# An antibody Fv against a predicted excinuclease

The starting design is an antibody Fv that sits over one face of a predicted excinuclease from Mycoplasmatota. All structures and binding outcomes here come from computation, not experiment.

Target sequence: MKVFDEDGFLDLRHEMNFSKKDIFKGVYIIWNKTKNLYYVGQSKNVNKRIFRDHFNNNDVKNIIFAKDWWNGDDFYYKTIECETKDELDSLEKELIEKYNSFVSGYNKTGGNV

Starting design: VH: QVQLVQSGAEVKKPGSSVKVSCKASGGTFSDSIISWVRQAPGQGLEWMGWIKFIYGKTNYAQKFQGRVIITADESSNTAYMELNSLKSEDTAVYYCAKNEVYEAEDKPGDLIAALGIWGQGTMVTVSS VL: DIVLTQTPLSLPVSLGDQASISCRSSQSVDDDYGLSLLHWYLQKPGQSPKLLIYKISNRLSGVPDRFSGSGSGTDFTLKISRVEAEDLGVYFCSQLTHDPRTTFGAGTKLELK

A model of the two together, with the target as the first chain:
Amino acid sequence: MKVFDEDGFLDLRHEMNFSKKDIFKGVYIIWNKTKNLYYVGQSKNVNKRIFRDHFNNNDVKNIIFAKDWWNGDDFYYKTIECETKDELDSLEKELIEKYNSFVSGYNKTGGNV
Amino acid sequence: QVQLVQSGAEVKKPGSSVKVSCKASGGTFSDSIISWVRQAPGQGLEWMGWIKFIYGKTNYAQKFQGRVIITADESSNTAYMELNSLKSEDTAVYYCAKNEVYEAEDKPGDLIAALGIWGQGTMVTVSS
Amino acid sequence: DIVLTQTPLSLPVSLGDQASISCRSSQSVDDDYGLSLLHWYLQKPGQSPKLLIYKISNRLSGVPDRFSGSGSGTDFTLKISRVEAEDLGVYFCSQLTHDPRTTFGAGTKLELK
């Protein structure tokens, strides 16, 4: 059973209970609803990037969500499938601006320069 | 260094309720999860649930859903666990434990949570 | 509903012996999205539990190197190469989920013969 919140975001912790996810390239938004913080990224395999790389840190050197995640914050996510590199770069830039993820989000945790 | 200090032992009758306190000393709970874990005499550890201290979100083990209420009072830096409709099987030591996030020395960025700081335990005896 | 089965429940030893404690999870990590994070705790007589090993094999700072953890899938092992008196007590395996939620095994009592 999928659990949605505002604007069609999926409950990330709920979705962690399901092992198989589709493989596709695209842009993704991660939302910490507890703190109202966003992260925008892109990947050739968005579900691996979200569920393996960001939230299962066996092989990841830097996890920008880890303290908030393990302290129980409410995380949500959305993915948008893309076909080309230009679409990826363009949409990522647009969503970073829309969600203000560099100024008041997770972009470069502890490093807003 | 944070220490967790719990309220004293209690003797209760079946059908009553108990409320155990857990106060942080030498620091604060901050933006952390506080878990409650019990241990019946001669038995293992049983996780009951947690509270996210500042935000009040709770997460309960299915076995205790509907009987346990975990709360927090930021002004007194204290978490509470209330267990209702007590039975003799609820005789146990009740621990609070603060979630800690650890980083491996040889793998920077490899973070994990565990129950790192424990209170001294509170014996609750339920007898007729 | 994760169930952790520890064996043996009681492990009598002489000082200097090697000890081996098993923990089996009812729920396997299904794929690359890993849902199982396994820890070991030691509860010495009259004390609160203390974290010993996190994430299968990582010793907490100050834990002697005679302790080693291993395993994968559903089967996990804690070994003590040379048991010392300070190692006596009850060992619990514990599984953390991405909720996050915690489950404990029933414990293994390491005691003198």

Numbering is sequential along each chain. Binder residues are labelled heavy or light, and unlabelled residues belong to the target.

Both chains meet at a target helix, where heavy I112 and A113 and light L37, L96, H98 and P100 surround W70. Heavy N99 hydrogen-bonds to the adjacent N71. To one side, heavy D31, K52 and K57 form salt bridges with K35, D73 and D74, respectively. To the other, light Y33 rests against S19 and F51. This is the first working design.

## Step 1: heavy A113P and light Y33F

The binder with heavy A113P and light Y33F is predicted to underperform the working design by far. Heavy A113, in CDR-H3, lies against W70, and light Y33, in CDR-L1, against S19 and F51. The variant cannot be placed reliably, so its contacts are unknown. Proline may distort CDR-H3, but this step cannot separate the changes.

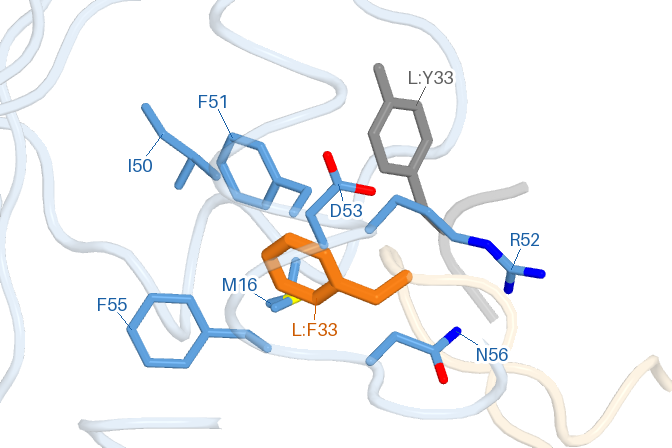
Light Y33F overlaid on the earlier pose near M16 and F51, with the old side chain gray, the new one orange and target residues blue. In every panel, a dashed line is a polar contact in that particular model; only those that persist from model to model count as bonds in the text.

## Step 2: heavy P108T and light G34H

The computed outcome of heavy P108T with light G34H is a large loss of engagement. Neither original residue, in CDR-H3 and CDR-L1 respectively, touches the target consistently, and the variant finds no dependable pose. Proline and glycode often govern loop shape, so the effect may be indirect.

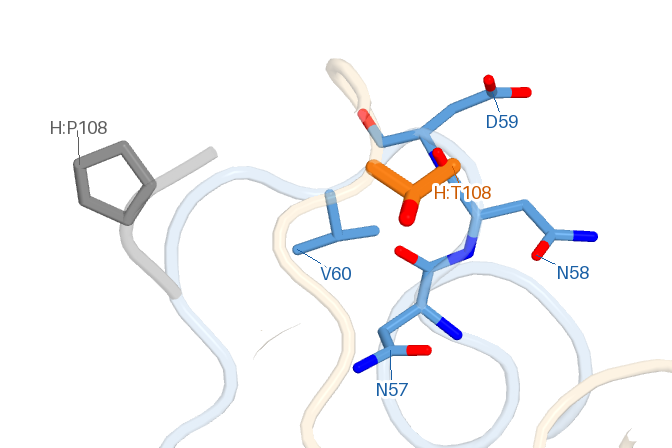
Heavy P108T overlaid on the earlier pose beside N57, N58, D59 and V60.

## Step 3: heavy D110G and heavy L111N

The variant with heavy D110G and L111N, both in CDR-H3, is modelled as much the weaker binder. Heavy D110 grazes N57, whereas the glycine grazes D59 and V60. Heavy L111 lies against A66 and bonds to N57 through its backbone; the asparagine keeps A66, but its backbone bonds to V60 and W70 instead.

The pose shifts, and heavy K52 loses its hydrogen bond to the N71 backbone. A looser loop or a polar group beside the nonpolar A66 could be responsible.

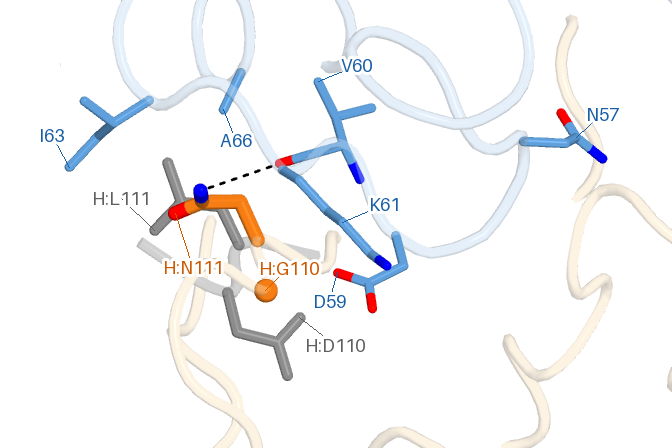
Heavy D110G and L111N with N57, D59, V60 and A66.

## Step 4: light Y33L and light L37W

Predicted affinity for the variant with light Y33L and L37W falls sharply. These CDR-L1 changes remove an aromatic ring beside F51 and put a bulky one where leucine meets W70. No trustworthy pose emerges, leaving poorer packing and crowding as conjectures.

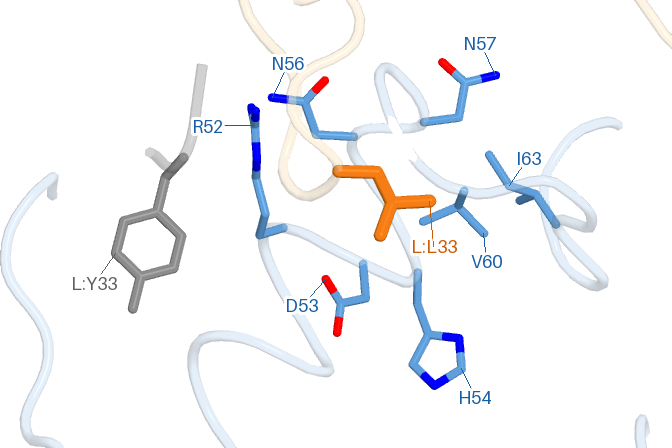
Light Y33L overlaid on the earlier pose near R52, D53 and N56.

## Step 5: heavy S32D and light D32K

Together, heavy S32D and light D32K are predicted to be strongly unfavorable. Heavy S32, in CDR-H1, only brushes N71, and light D32, in CDR-L1, only brushes R52. Lysine near that arginine could be repelled, but the variant's placement is too uncertain to tell. The starting design remains the working design.

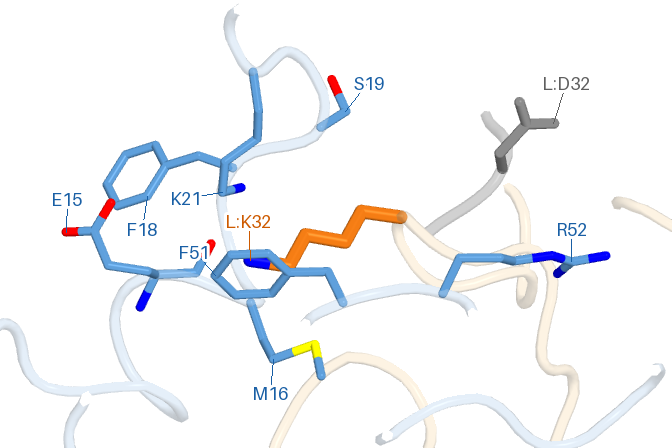
Light D32K overlaid on the earlier pose near E15, K21 and R52.

## Step 6: heavy D110N and light Y33F

The binder with heavy D110N and light Y33F is predicted to outbind the working design. Where aspartate grazes N57, the neutral asparagine hydrogen-bonds to its backbone and lies against N57 and N58. Without its hydroxyl, light F33 trades S19 for the nonpolar M16 and keeps F51. Heavy I33 gains a backbone hydrogen bond to N71, while heavy I112 leaves W70.

Both substitutions seem suited to their surroundings, though neither can be credited alone. Since light F33 is tolerated here, heavy A113P is the likelier cause of the loss in step 1. Both changes enter the working design.

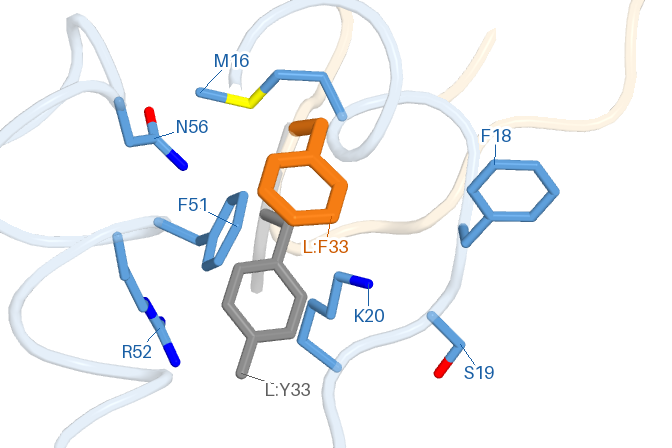
Light Y33F with M16, F18, S19 and F51.

## Step 7: light G34P and light D99N

For light G34P with D99N, the modelled outcome is improved engagement. Light P34 reaches M16, where glycine makes no lasting contact, and neighboring light L35 gains N56 and W70. In CDR-L3, light N99 keeps the aspartate's backbone hydrogen bond to R13.

Proline may hold CDR-L1 in a useful shape that histidine in step 2 does not, although the contacts leave any role for light D99N unexplained. Both changes are carried forward.

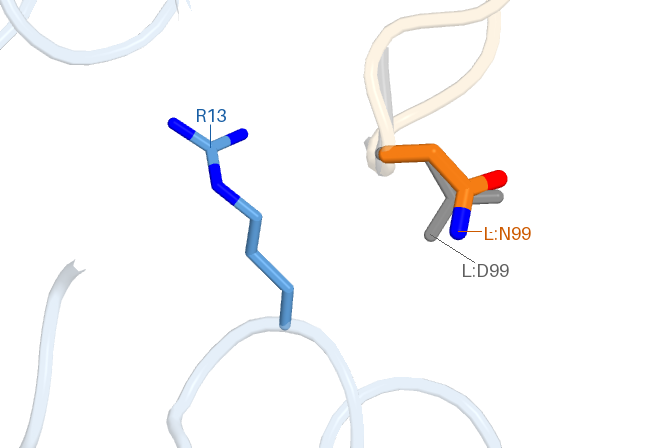
Light D99N beside R13.

## Step 8: heavy N110S and light P100V

Built from the updated working design, the variant with heavy N110S and light P100V is computed to be the stronger binder. Serine gives up asparagine's hydrogen bond to N57 and only skims N57 and N58. In CDR-L3, valine retains proline's contact with W70 but not G72. Light P34 also leaves M16, and light L35 leaves N56 and W70.

The gains lie elsewhere. Heavy V101 meets W70, and heavy G109 and L111 form backbone-to-backbone hydrogen bonds with D59 and N57, respectively. CDR-H3 appears to settle more closely along this target loop, though which change permits it is unknown. This becomes the working design.

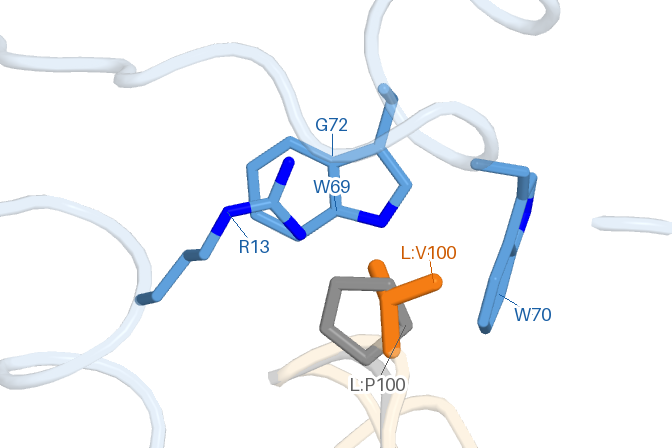
Light P100V with R13, W69, W70 and G72.

## Step 9: heavy Y55I and light L37F

With heavy Y55I and light L37F, predicted affinity drops steeply. Heavy Y55, in CDR-H2, spans T34 and K35, but isoleucine reaches only T34. Light L37 now touches N57 and W70, whereas phenylalanine keeps only W70. Heavy W50 loses G72 and heavy V101 loses W70, suggesting that the altered shapes unsettle the center of the interface.

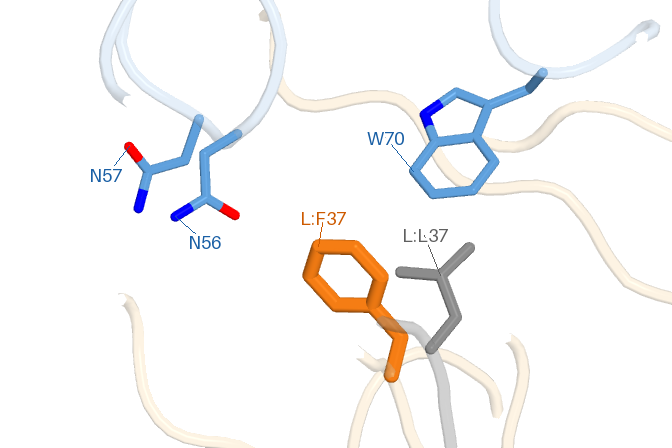
Light L37F with N56, N57 and W70.

## Step 10: heavy Y55L and light V100M

Heavy Y55L with light V100M is unfavorable in the prediction. Leucine scarcely reaches T34 and lacks tyrosine's contact with K35, and the salt bridge from heavy D31 to K35 disappears. Methionine adds R13 and G72 to valine's W70 contact, without offsetting the loss. The tyrosine ring may help position the lysine for its salt bridge.

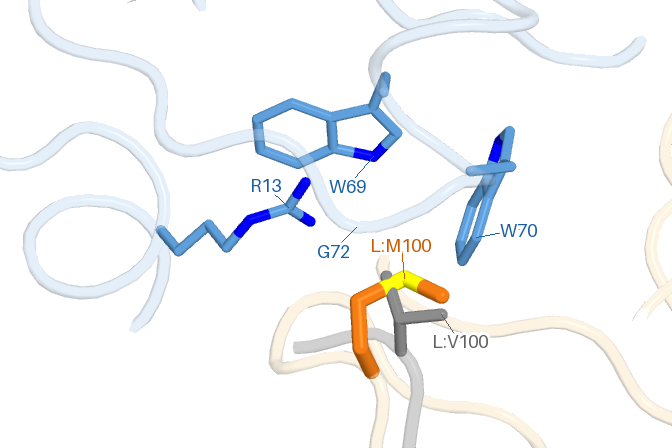
Light V100M with R13, W69, W70 and G72.

## Step 11: heavy L111V and light L37K

The binder with heavy L111V and light L37K is expected to fall short of the working design. Heavy L111 fits among N57, V60, A66 and W70; the shorter valine packs only against A66 and bonds to W70 through its backbone. Light K37 gives up leucine's hold on W70 and merely grazes N56 and N57. The backbone pairing with N57 and D59 is lost as well. Both sites seem to suit leucine's reach and nonpolar surface.

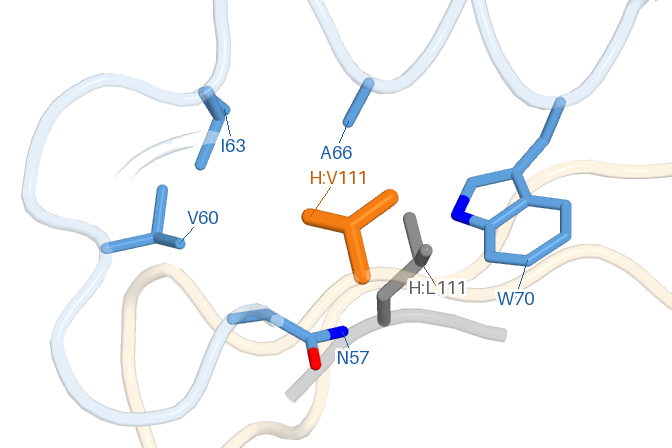
Heavy L111V with N57, V60, A66 and W70.

## Step 12: heavy Y55M and light L37D

The predicted result of heavy Y55M with light L37D is a loss of engagement. Methionine keeps T34 but, like isoleucine and leucine, misses K35. Aspartate loses leucine's W70 contact and only brushes N57, while heavy G109 no longer pairs with D59. A charged group is probably a poor replacement for packing against the tryptophan.

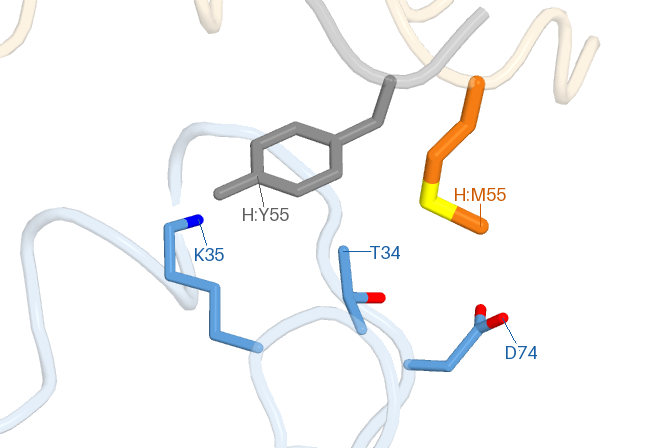
Heavy Y55M with T34, K35 and D74.

## Step 13: heavy K57N and heavy V101I

The variant with heavy K57N and V101I is modelled as the weaker binder. In CDR-H2, lysine forms a salt bridge with D74 and a hydrogen bond to the G72 backbone; the shorter, neutral asparagine makes neither. In CDR-H3, isoleucine keeps valine's W70 contact but loses K67, and the backbone pairing with N57 and D59 breaks. Either disruption could account for the result.

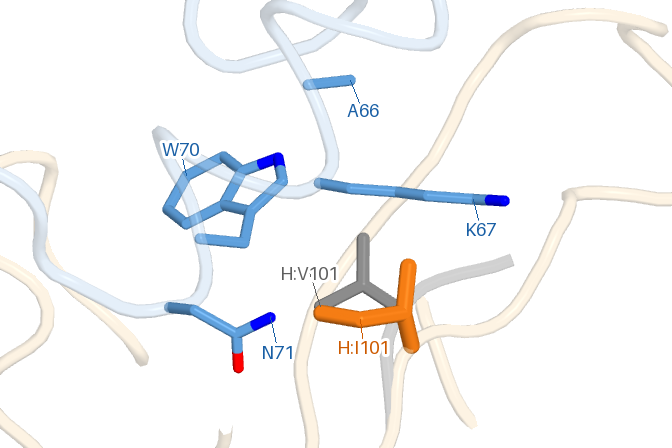
Heavy V101I with A66, K67, W70 and N71.

## Step 14: heavy I33Y and light T97V

Computed affinity for the variant with heavy I33Y and light T97V goes far down. In CDR-H1, tyrosine still lies against N71 but lacks isoleucine's backbone hydrogen bond to it. Light V97, in CDR-L3, remains as marginal to W70 as threonine. Heavy K57 loses its bond to G72, and heavy L111 leaves W70. The larger ring may displace the binder, although it is not tested alone.

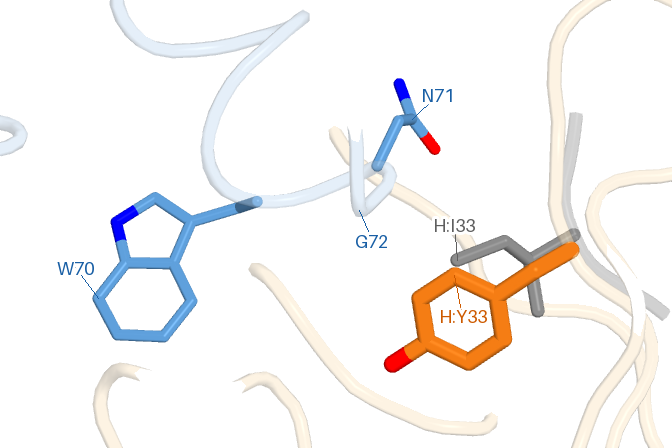
Heavy I33Y with W70, N71 and G72.

## What the target asks of a binder

The best design overall comes from step 8. It carries heavy D110S and light Y33F, G34P, D99N and P100V, has a confidently modelled interface, and is predicted to bind far better than the start.

Final design: VH: QVQLVQSGAEVKKPGSSVKVSCKASGGTFSDSIISWVRQAPGQGLEWMGWIKFIYGKTNYAQKFQGRVIITADESSNTAYMELNSLKSEDTAVYYCAKNEVYEAEDKPGSLIAALGIWGQGTMVTVSS VL: DIVLTQTPLSLPVSLGDQASISCRSSQSVDDDFPLSLLHWYLQKPGQSPKLLIYKISNRLSGVPDRFSGSGSGTDFTLKISRVEAEDLGVYFCSQLTHNVRTTFGAGTKLELK

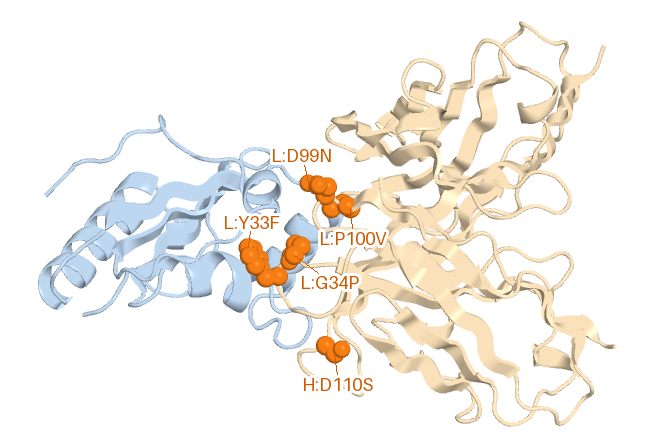
The final complex, with the target pale blue, the binder pale orange and side chains that differ from the start as orange spheres.

Because changes come in pairs, preferences at single positions are inferences. The predictions favor an aliphatic surround for W70, supplied by heavy V101, L111 and A113 and light L37, L96 and V100. Beside it, they favor a small neutral residue at heavy 110, with the CDR-H3 backbone paired along the N57–V60 loop.

On one flank, the favored designs place light F33 against M16 and F51, with proline following it and light H98 bonded to R13. On the other, they keep heavy I33 and N99 at N71, heavy Y55 across T34 and K35, and complementary charges at heavy D31, K52 and K57.

The predictions discourage charged or aromatic residues at light 37, shorter side chains at heavy 57 and 111, nonaromatic ones at heavy 55, a bulky ring at heavy 33, and adding or removing proline at heavy 113 and 108, respectively.